# Shaping a nanobody against a bacterial CARDB domain-containing protein

A face built mostly from β-strands poses an awkward chemical problem, because greasy and polar side chains lie next to one another. A binder has to cover the methionine, isoleucine, valine and leucine without stranding the neighbouring threonines, asparagine and charged groups away from water. The site on this target, a bacterial CARDB domain-containing protein, was such a surface.

The target sequence: MASGILGQSAPSASSNTTVYTVPSSILAVVNVMVINRSGSNPVNVRIALSGSSSPSTTEWIEYDVTVPPKGVVERTGMALQAGKRVVVYMSTGDTSVTVTGLEQSA

The starting nanobody: QVQLQESGGGLVQAGGSLRLSCAASGTIDKILMSGWYRQAPGKEREFVATILLSGRTYYADSVKGRFTISRDNAKNTVYLQMNSLKPEDTAVYYCAVLVLNDEVETYWGQGTQVTVSS

Structure prediction before any mutation:
Amino acid sequence: MASGILGQSAPSASSNTTVYTVPSSILAVVNVMVINRSGSNPVNVRIALSGSSSPSTTEWIEYDVTVPPKGVVERTGMALQAGKRVVVYMSTGDTSVTVTGLEQSA
Amino acid sequence: QVQLQESGGGLVQAGGSLRLSCAASGTIDKILMSGWYRQAPGKEREFVATILLSGRTYYADSVKGRFTISRDNAKNTVYLQMNSLKPEDTAVYYCAVLVLNDEVETYWGQGTQVTVSS
Repeated sequence: MASGILGQSAPSASSNTTVYTVPSSILAVVNVMVINRSGSNPVNVRIALSGSSSPSTTEWIEYDVTVPPKGVVERTGMALQAGKRVVVYMSTGDTSVTVTGLEQSA
Repeated sequence: QVQLQESGGGLVQAGGSLRLSCAASGTIDKILMSGWYRQAPGKEREFVATILLSGRTYYADSVKGRFTISRDNAKNTVYLQMNSLKPEDTAVYYCAVLVLNDEVETYWGQGTQVTVSS
């Protein structure tokens, strides 16, 4: 059972990336931080909470939100049951994603 | 290049208090989050507390209500106020800081010993 940093990725552009999957028998409270490392280029960001690496339309909680150069988008305090994933999509390759949180037995 | 300097550890009786500090220096564009971890002898390093960019805080169940994380953004310093200390809190405490420069990278302090006697 882990808490703190639960997953990190520097996703490839224009594809879905799973950053964290809640382990079996765990309820997780997660925070998702997306950081645009570019000093000059904005990025469009999608965030989904999904049971699949290919989220359905209803599962996106951020969809093409523009993150300015060196900007951060943060979504916090989201409860996820076992098997749910944090899935992201970025328009460019200059982003980092960190998922933090608390895991507890469920 | 980021350096973390921890201070405030020591020996304290059960029921007592300590305040840990972790000052970050060097080339820092933005601190994305800060946290405290601890490692007791023979155990894995475990999460204690974190403070996010937004200021939201999260604590391990074992320390909730007793420990408080805070920060001073002007000094790039994160604090851990530890109250109602117990012998099981005995560990080396490490600060960890997630920093955005050209890259995103986690930096770790050298650790400070906290010893709680019964």

All structures and changes in binding described here were computed, and none was measured. Residues are numbered sequentially along each chain, not by an antibody scheme. Each variant was made from the parent sequence, meaning the best design up to that point.

## CDR3 and CDR1 around target Ile35 and Lys70

Leu100Trp, in CDR3, was predicted to bind far worse than the starting design. The leucine had rested against target Ile35, Arg37 and Lys70, and with tryptophan the nanobody could not be placed reliably. The indole may have been too large for the space between those side chains.

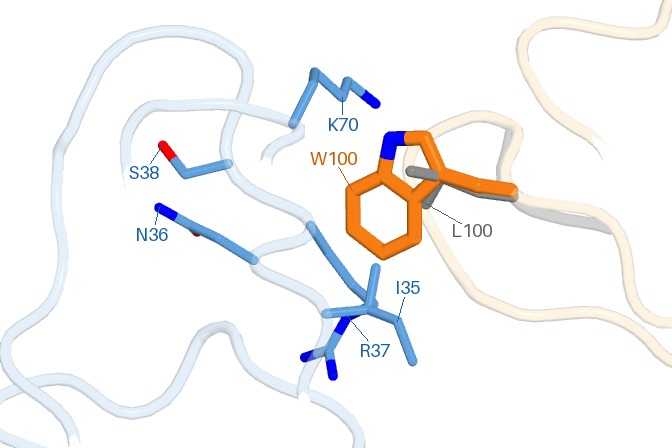
Leu100Trp laid onto the parent's pose, with the old side chain gray, the new one orange and target residues, including Ile35, Arg37 and Lys70, blue. Dashes in these pictures mark polar contacts in a single prediction; the text follows the consensus of the predictions, so the two can differ.

Asp102Gly also made predicted binding far worse. The aspartate had only grazed target Arg37 and Lys70, so direct contacts hardly explained why the variant lacked a convincing pose. Glycine may have loosened the loop, or a negative charge near those basic residues may have mattered.

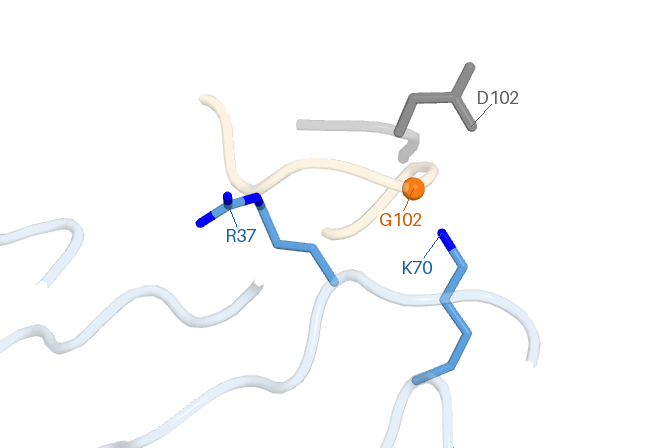
Asp102Gly superimposed on the parent's pose, beside target Arg37 and Lys70.

With Asn101Tyr, the nanobody was predicted to bind worse. Asn101 had hydrogen-bonded through its backbone to target Lys70, whereas the tyrosine variant had no dependable docking. Since tyrosine has the same backbone groups, an effect on loop shape was one possible cause.

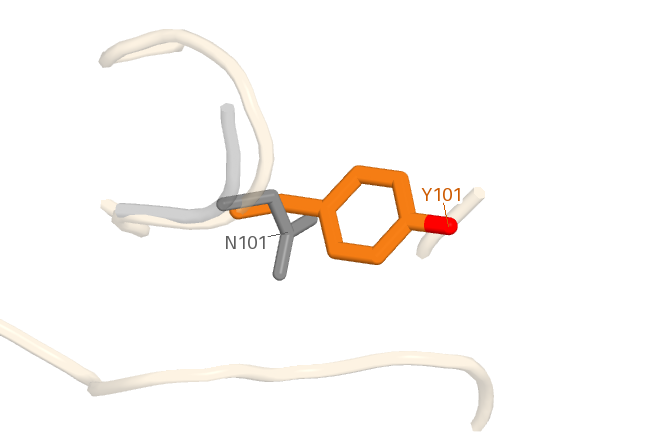
Asn101Tyr, with no target residue near enough to be drawn.

Leu98Ile was predicted to bind much worse. Leu98 had lain against target Thr98, and its isomer left the complex without a well-defined arrangement. Moving the branch to the β-carbon changes both shape and backbone preference, so hydrophobicity alone was apparently insufficient.

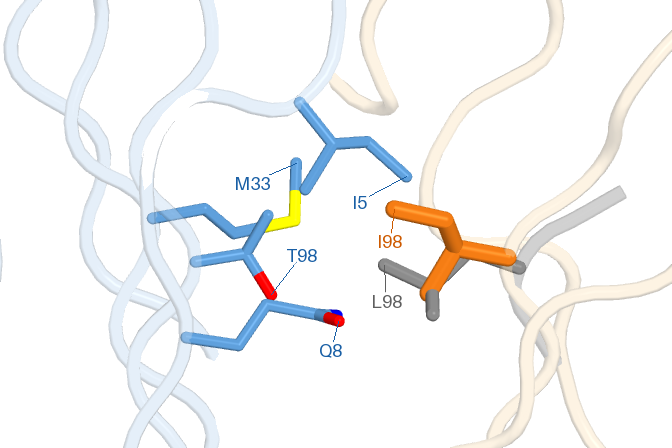
Leu98Ile with target Ile5, Gln8, Met33 and Thr98.

In CDR1, Leu32Lys gave far worse predicted binding. The leucine had covered target Met33 and Ile35, and no trustworthy pose emerged with lysine, probably because a charge is costly to bury against such apolar groups. The starting design therefore remained the parent sequence.

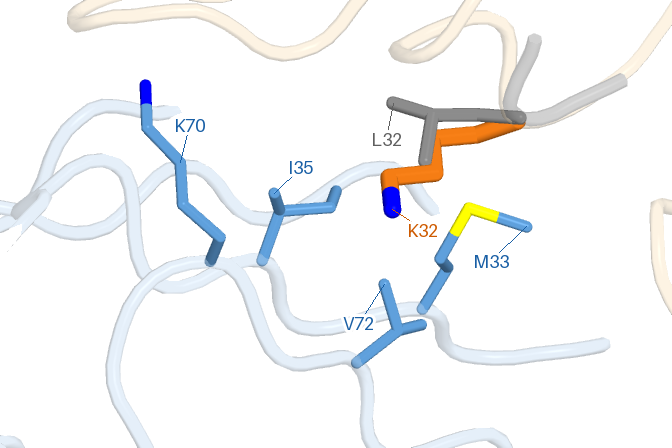
Leu32Lys laid onto the parent's pose, near target Met33, Ile35, Lys70 and Val72.

## CDR2 over target Leu102 and Val72

Tyr58Phe was predicted to bind better, and this variant became the parent sequence. Tyr58 had hydrogen-bonded to target Asn31 while leaning on Asn31 and Leu102. Without the hydroxyl, the ring lay against target Thr100, Gly101 and Leu102, and elsewhere binder Ser54 lost its backbone hydrogen bond to target Glu74. Glycine leaves a low spot on a strand that a flat ring can cover, and that fit plausibly outweighed the lost polar bonds.

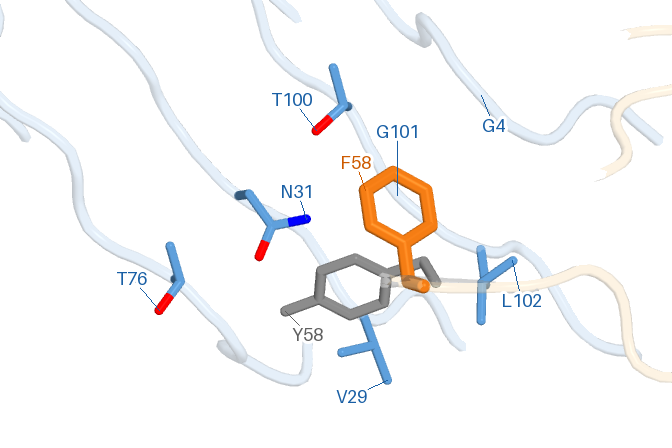
Tyr58Phe among target Asn31, Thr100, Gly101 and Leu102.

Leu53Phe also led to better predicted binding and was carried forward. Like the leucine in the parent sequence, Phe53 touched target Val72 and made a backbone hydrogen bond to Glu74. The differences lay elsewhere: binder Lys30 now packed against target Lys70 and binder Met33 against target Thr98, while binder Asn101 lost its backbone bond to Lys70. The broader ring may have covered Val72 more fully and subtly reseated the nanobody.

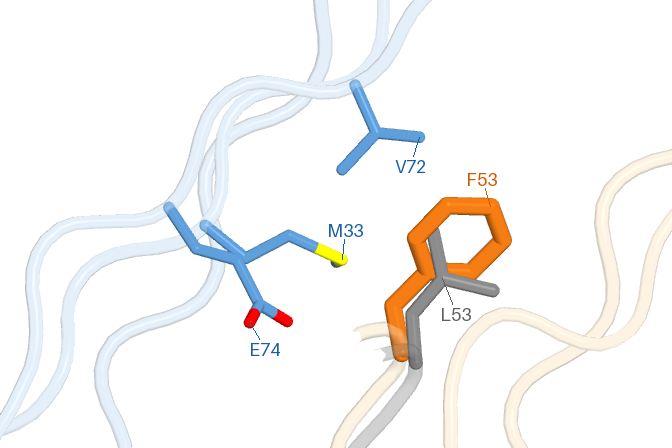
Leu53Phe beside target Met33, Val72 and Glu74.

## The Arg37 loop and the target's neighbouring strands

Glu103Gln left predicted binding essentially unchanged and was not kept. Although Glu103 had formed a salt bridge with target Arg37 in the starting design, by now it only brushed that residue, as did the glutamine. The charge itself seemed to contribute little in this background.

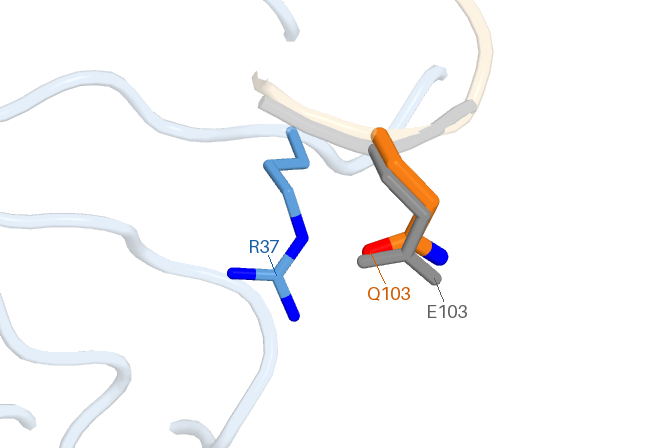
Glu103Gln next to target Arg37.

A variant combining Leu32Phe, Phe58Ser and Leu100Gln was predicted to bind far worse. In the parent sequence, Leu32 had met target Met33 and Ile35, Phe58 the strand from Thr100 to Leu102, and Leu100 target Ile35 and Arg37. The variant could not be docked with confidence. Trading apolar packing groups for polar ones was a likely cost, but the effects of the individual substitutions could not be separated.

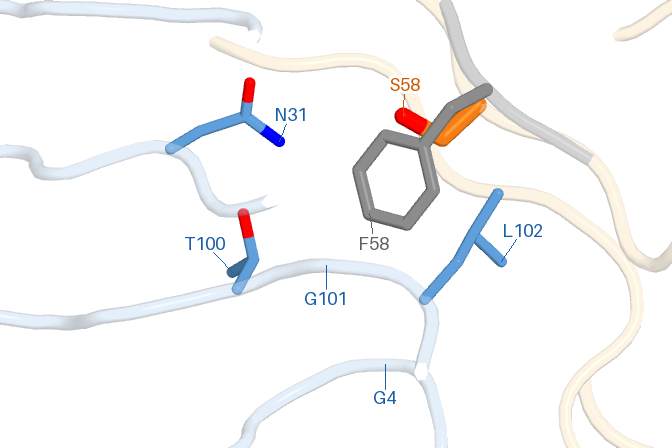
Phe58Ser laid onto the parent's pose, with target Asn31, Thr100, Gly101 and Leu102.

Together, Phe53Leu, Asn101Asp and Glu103Tyr made predicted binding much worse. Phe53 had engaged target Val72 and Glu74, while Asn101 and Glu103 had been only just within reach of target Lys70 and Arg37, respectively. No reliable complex was obtained, and this variant alone could not show which change was responsible.

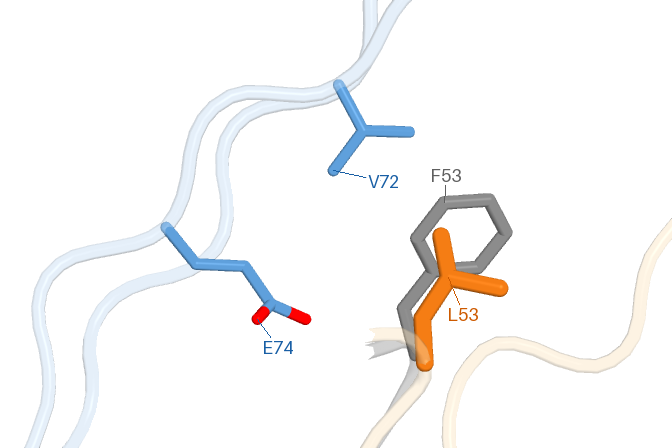
Phe53Leu with target Val72 and Glu74.

Phe53Lys, made alone, was predicted to bind far worse. Where phenylalanine had sat on target Val72 with its backbone bonded to Glu74, lysine left the binding mode uncertain. A nearby glutamate can look like an invitation for a positive charge, but this side chain's job appeared to be covering the valine.

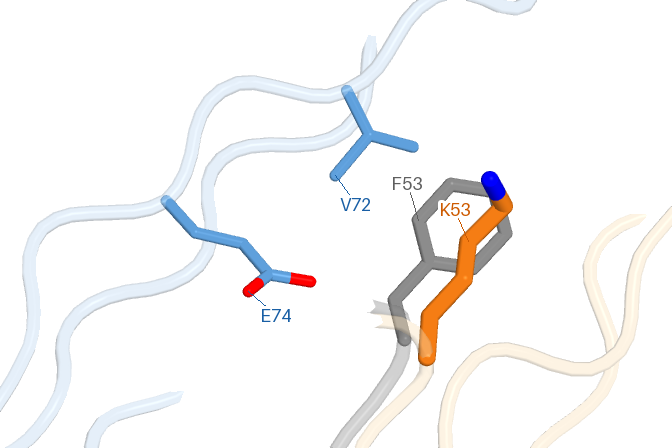
Phe53Lys near target Val72 and Glu74.

For Glu103Tyr on its own, the prediction was again far worse binding, so the parent sequence stood. Tyrosine, like glutamate, scarcely reached target Arg37. Farther away, however, packing was lost between binder Met33 and target Thr98, binder Phe47 and target Gly4, and binder Phe58 and target Thr100. Given that glutamine had been tolerated, the ring's bulk was a likelier cause than the missing charge, perhaps through a shift in how the whole nanobody sat.

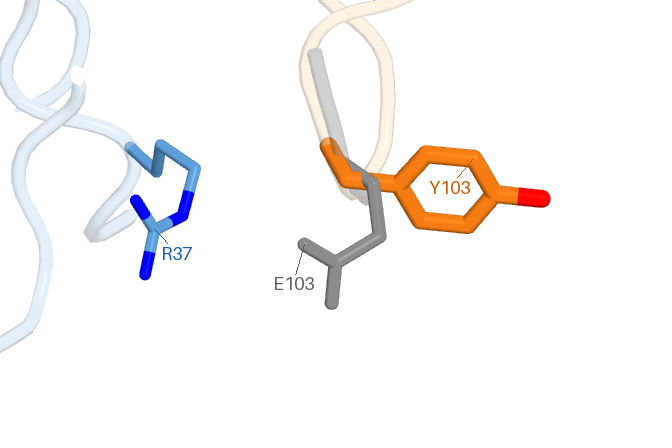
Glu103Tyr beside target Arg37.

## Across the target face, from Arg37 to Glu74

Met33Leu, Ser54Arg and Leu100Phe, introduced together in the nanobody, were predicted to improve binding, and all three entered the parent sequence. Binder Met33 had packed against target Thr98 and Thr100, which the shorter leucine only skimmed. Arg54 gave up serine's side-chain hydrogen bond to target Glu74 and bonded to the backbone of Val72. Its own backbone held a bond to Glu74, which Ser54 had by then regained. Phe100 kept the leucine's contacts with target Ile35 and Arg37 and also reached Lys70.

The new contacts at positions 54 and 100 may have outweighed looser packing at 33, but no variant isolated any of these substitutions.

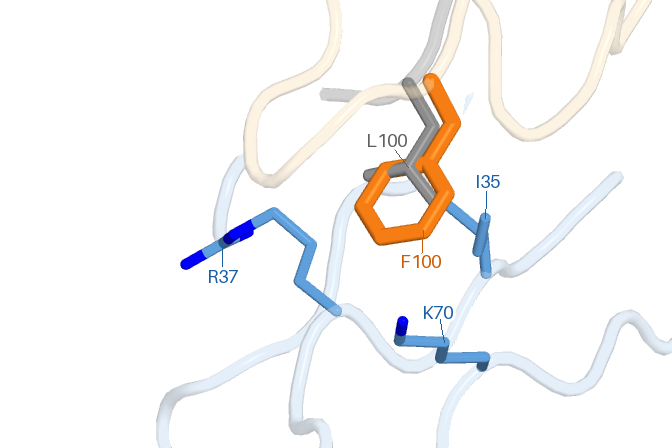
Leu100Phe with target Ile35, Arg37 and Lys70.

Phe100Trp was predicted to bind far worse than this new parent sequence. The phenyl ring had fitted against target Ile35, Arg37 and Lys70, whereas the indole yielded no credible pose. Tryptophan had now fared badly in two backgrounds, which suggested a size limit that admitted leucine and phenylalanine but not a fused ring.

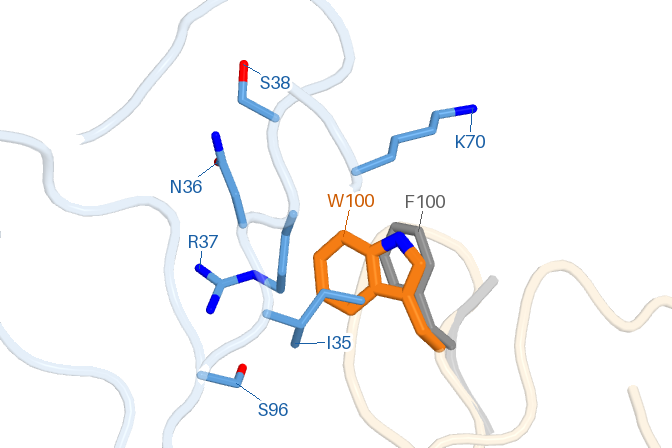
Phe100Trp superimposed on the parent's pose, among target Ile35, Arg37, Lys70 and Ser96.

## CDR2 around target Asn31 and Glu74

Predicted binding became worse with Leu52Val. Leucine had touched target Asn31, and valine touched both Asn31 and Glu74. Its neighbours rearranged: binder Phe58 left target Thr100 and Gly101 for Asn31 and Gly77, binder Arg56 gained a hydrogen bond to the backbone of target Thr76, and binder Val104 lost its packing against target Arg37. The longer leucine may have helped to hold Phe58 over Gly101, a placement that the new contacts apparently did not make up for.

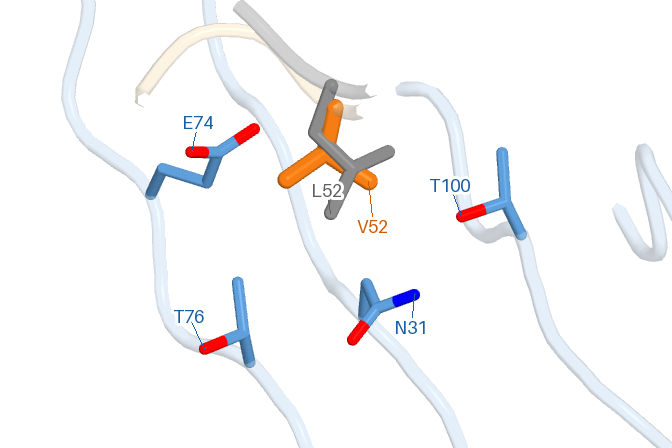
Leu52Val with target Asn31, Glu74, Thr76 and Thr100.

The reversion Phe53Leu, this time alone, was predicted to bind far worse. Phe53 had still been covering target Val72 and bonding through its backbone to Glu74, and with leucine the pose became unreliable. Leucine had made those same contacts earlier, so they did not explain the size of the drop. The later design may have come to depend more heavily on the ring.

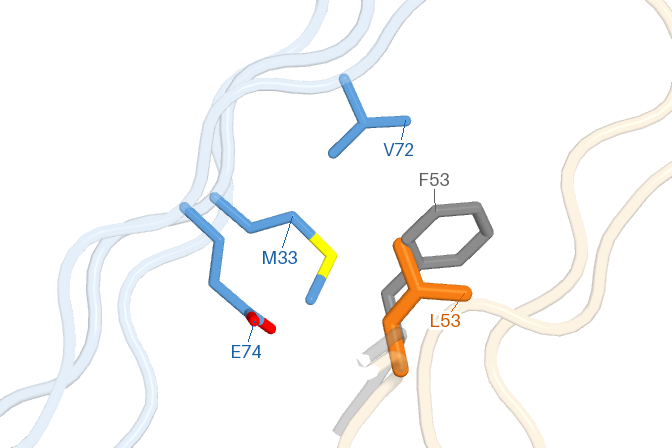
Phe53Leu beside target Met33, Val72 and Glu74.

Phe58Ser by itself gave much worse predicted binding. The ring's packing along target Thr100, Gly101 and Leu102 disappeared, leaving a serine in glancing contact with Asn31. Binder Arg54 gained packing against target Glu74, apparently too little to compensate. A small polar side chain probably left this stretch of strand uncovered.

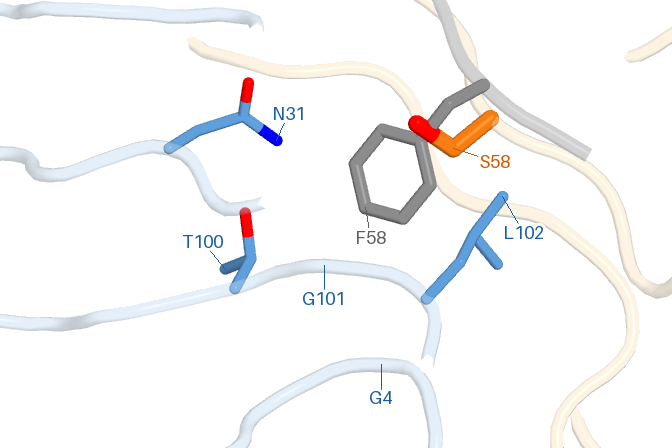
Phe58Ser among target Asn31, Thr100, Gly101 and Leu102.

The combination of Leu52Phe, Phe53Val and Phe58Tyr was predicted to bind far worse and was not adopted. The replaced residues had contacted target Asn31, Val72 with Glu74, and Thr100 through Leu102, respectively, and the variant had no clear placement. It removed both phenylalanines that had been favored individually, though crowding at position 52 could also have contributed.

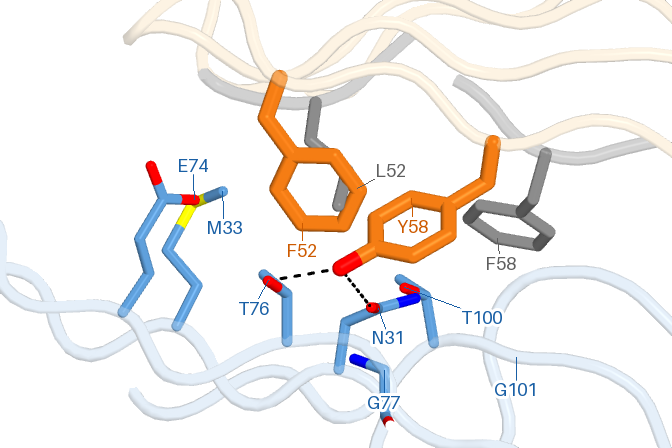
Phe58Tyr and Leu52Phe with target residues including Asn31, Glu74, Thr76, Thr100 and Gly101.

## The whole interface

The best design carried Met33Leu, Leu53Phe, Ser54Arg, Tyr58Phe and Leu100Phe. It was predicted to bind far better than the starting nanobody, and its interface was modelled with confidence.

Its sequence: QVQLQESGGGLVQAGGSLRLSCAASGTIDKILLSGWYRQAPGKEREFVATILFRGRTFYADSVKGRFTISRDNAKNTVYLQMNSLKPEDTAVYYCAVLVFNDEVETYWGQGTQVTVSS

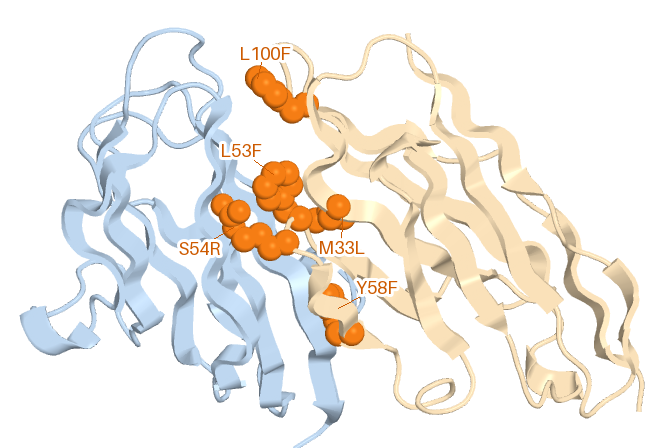
The final complex, with the target pale blue, the nanobody pale orange and the side chains that differ from the start as orange spheres.

Against this target, the predictions favored apolar side chains of closely matched size. The clearest preferences were for phenylalanine at binder position 53, over target Val72, and at 58, along target Thr100 to Leu102. Position 100 accommodated leucine or phenylalanine against target Ile35 and Arg37. Leucine fared best among the few residues tried at 32, on target Met33 and Ile35, at 52, on Asn31, and at 98, on Thr98.

Polar contacts accompanied this packing in the final model. Binder Asp29 formed a salt bridge with target Lys70, binder Lys30 bonded to that lysine's backbone, and binder Arg54 and Arg56 bonded along the target strand bearing Val72, Glu74 and Thr76. Framework Phe47 covered target Ser3, Gly4 and Leu102, and binder Val104 met target Arg37 and Ser96. None of these binder positions was varied alone, so their requirements remained open.

The predictions disfavored lysine at binder positions 32 and 53, serine at 58, β-branched replacements for Leu52 and Leu98, and tryptophan at 100. They also argued against tyrosine at 101 or 103 and glycine at 102, where CDR3 made little contact with the target but may have needed to keep its shape.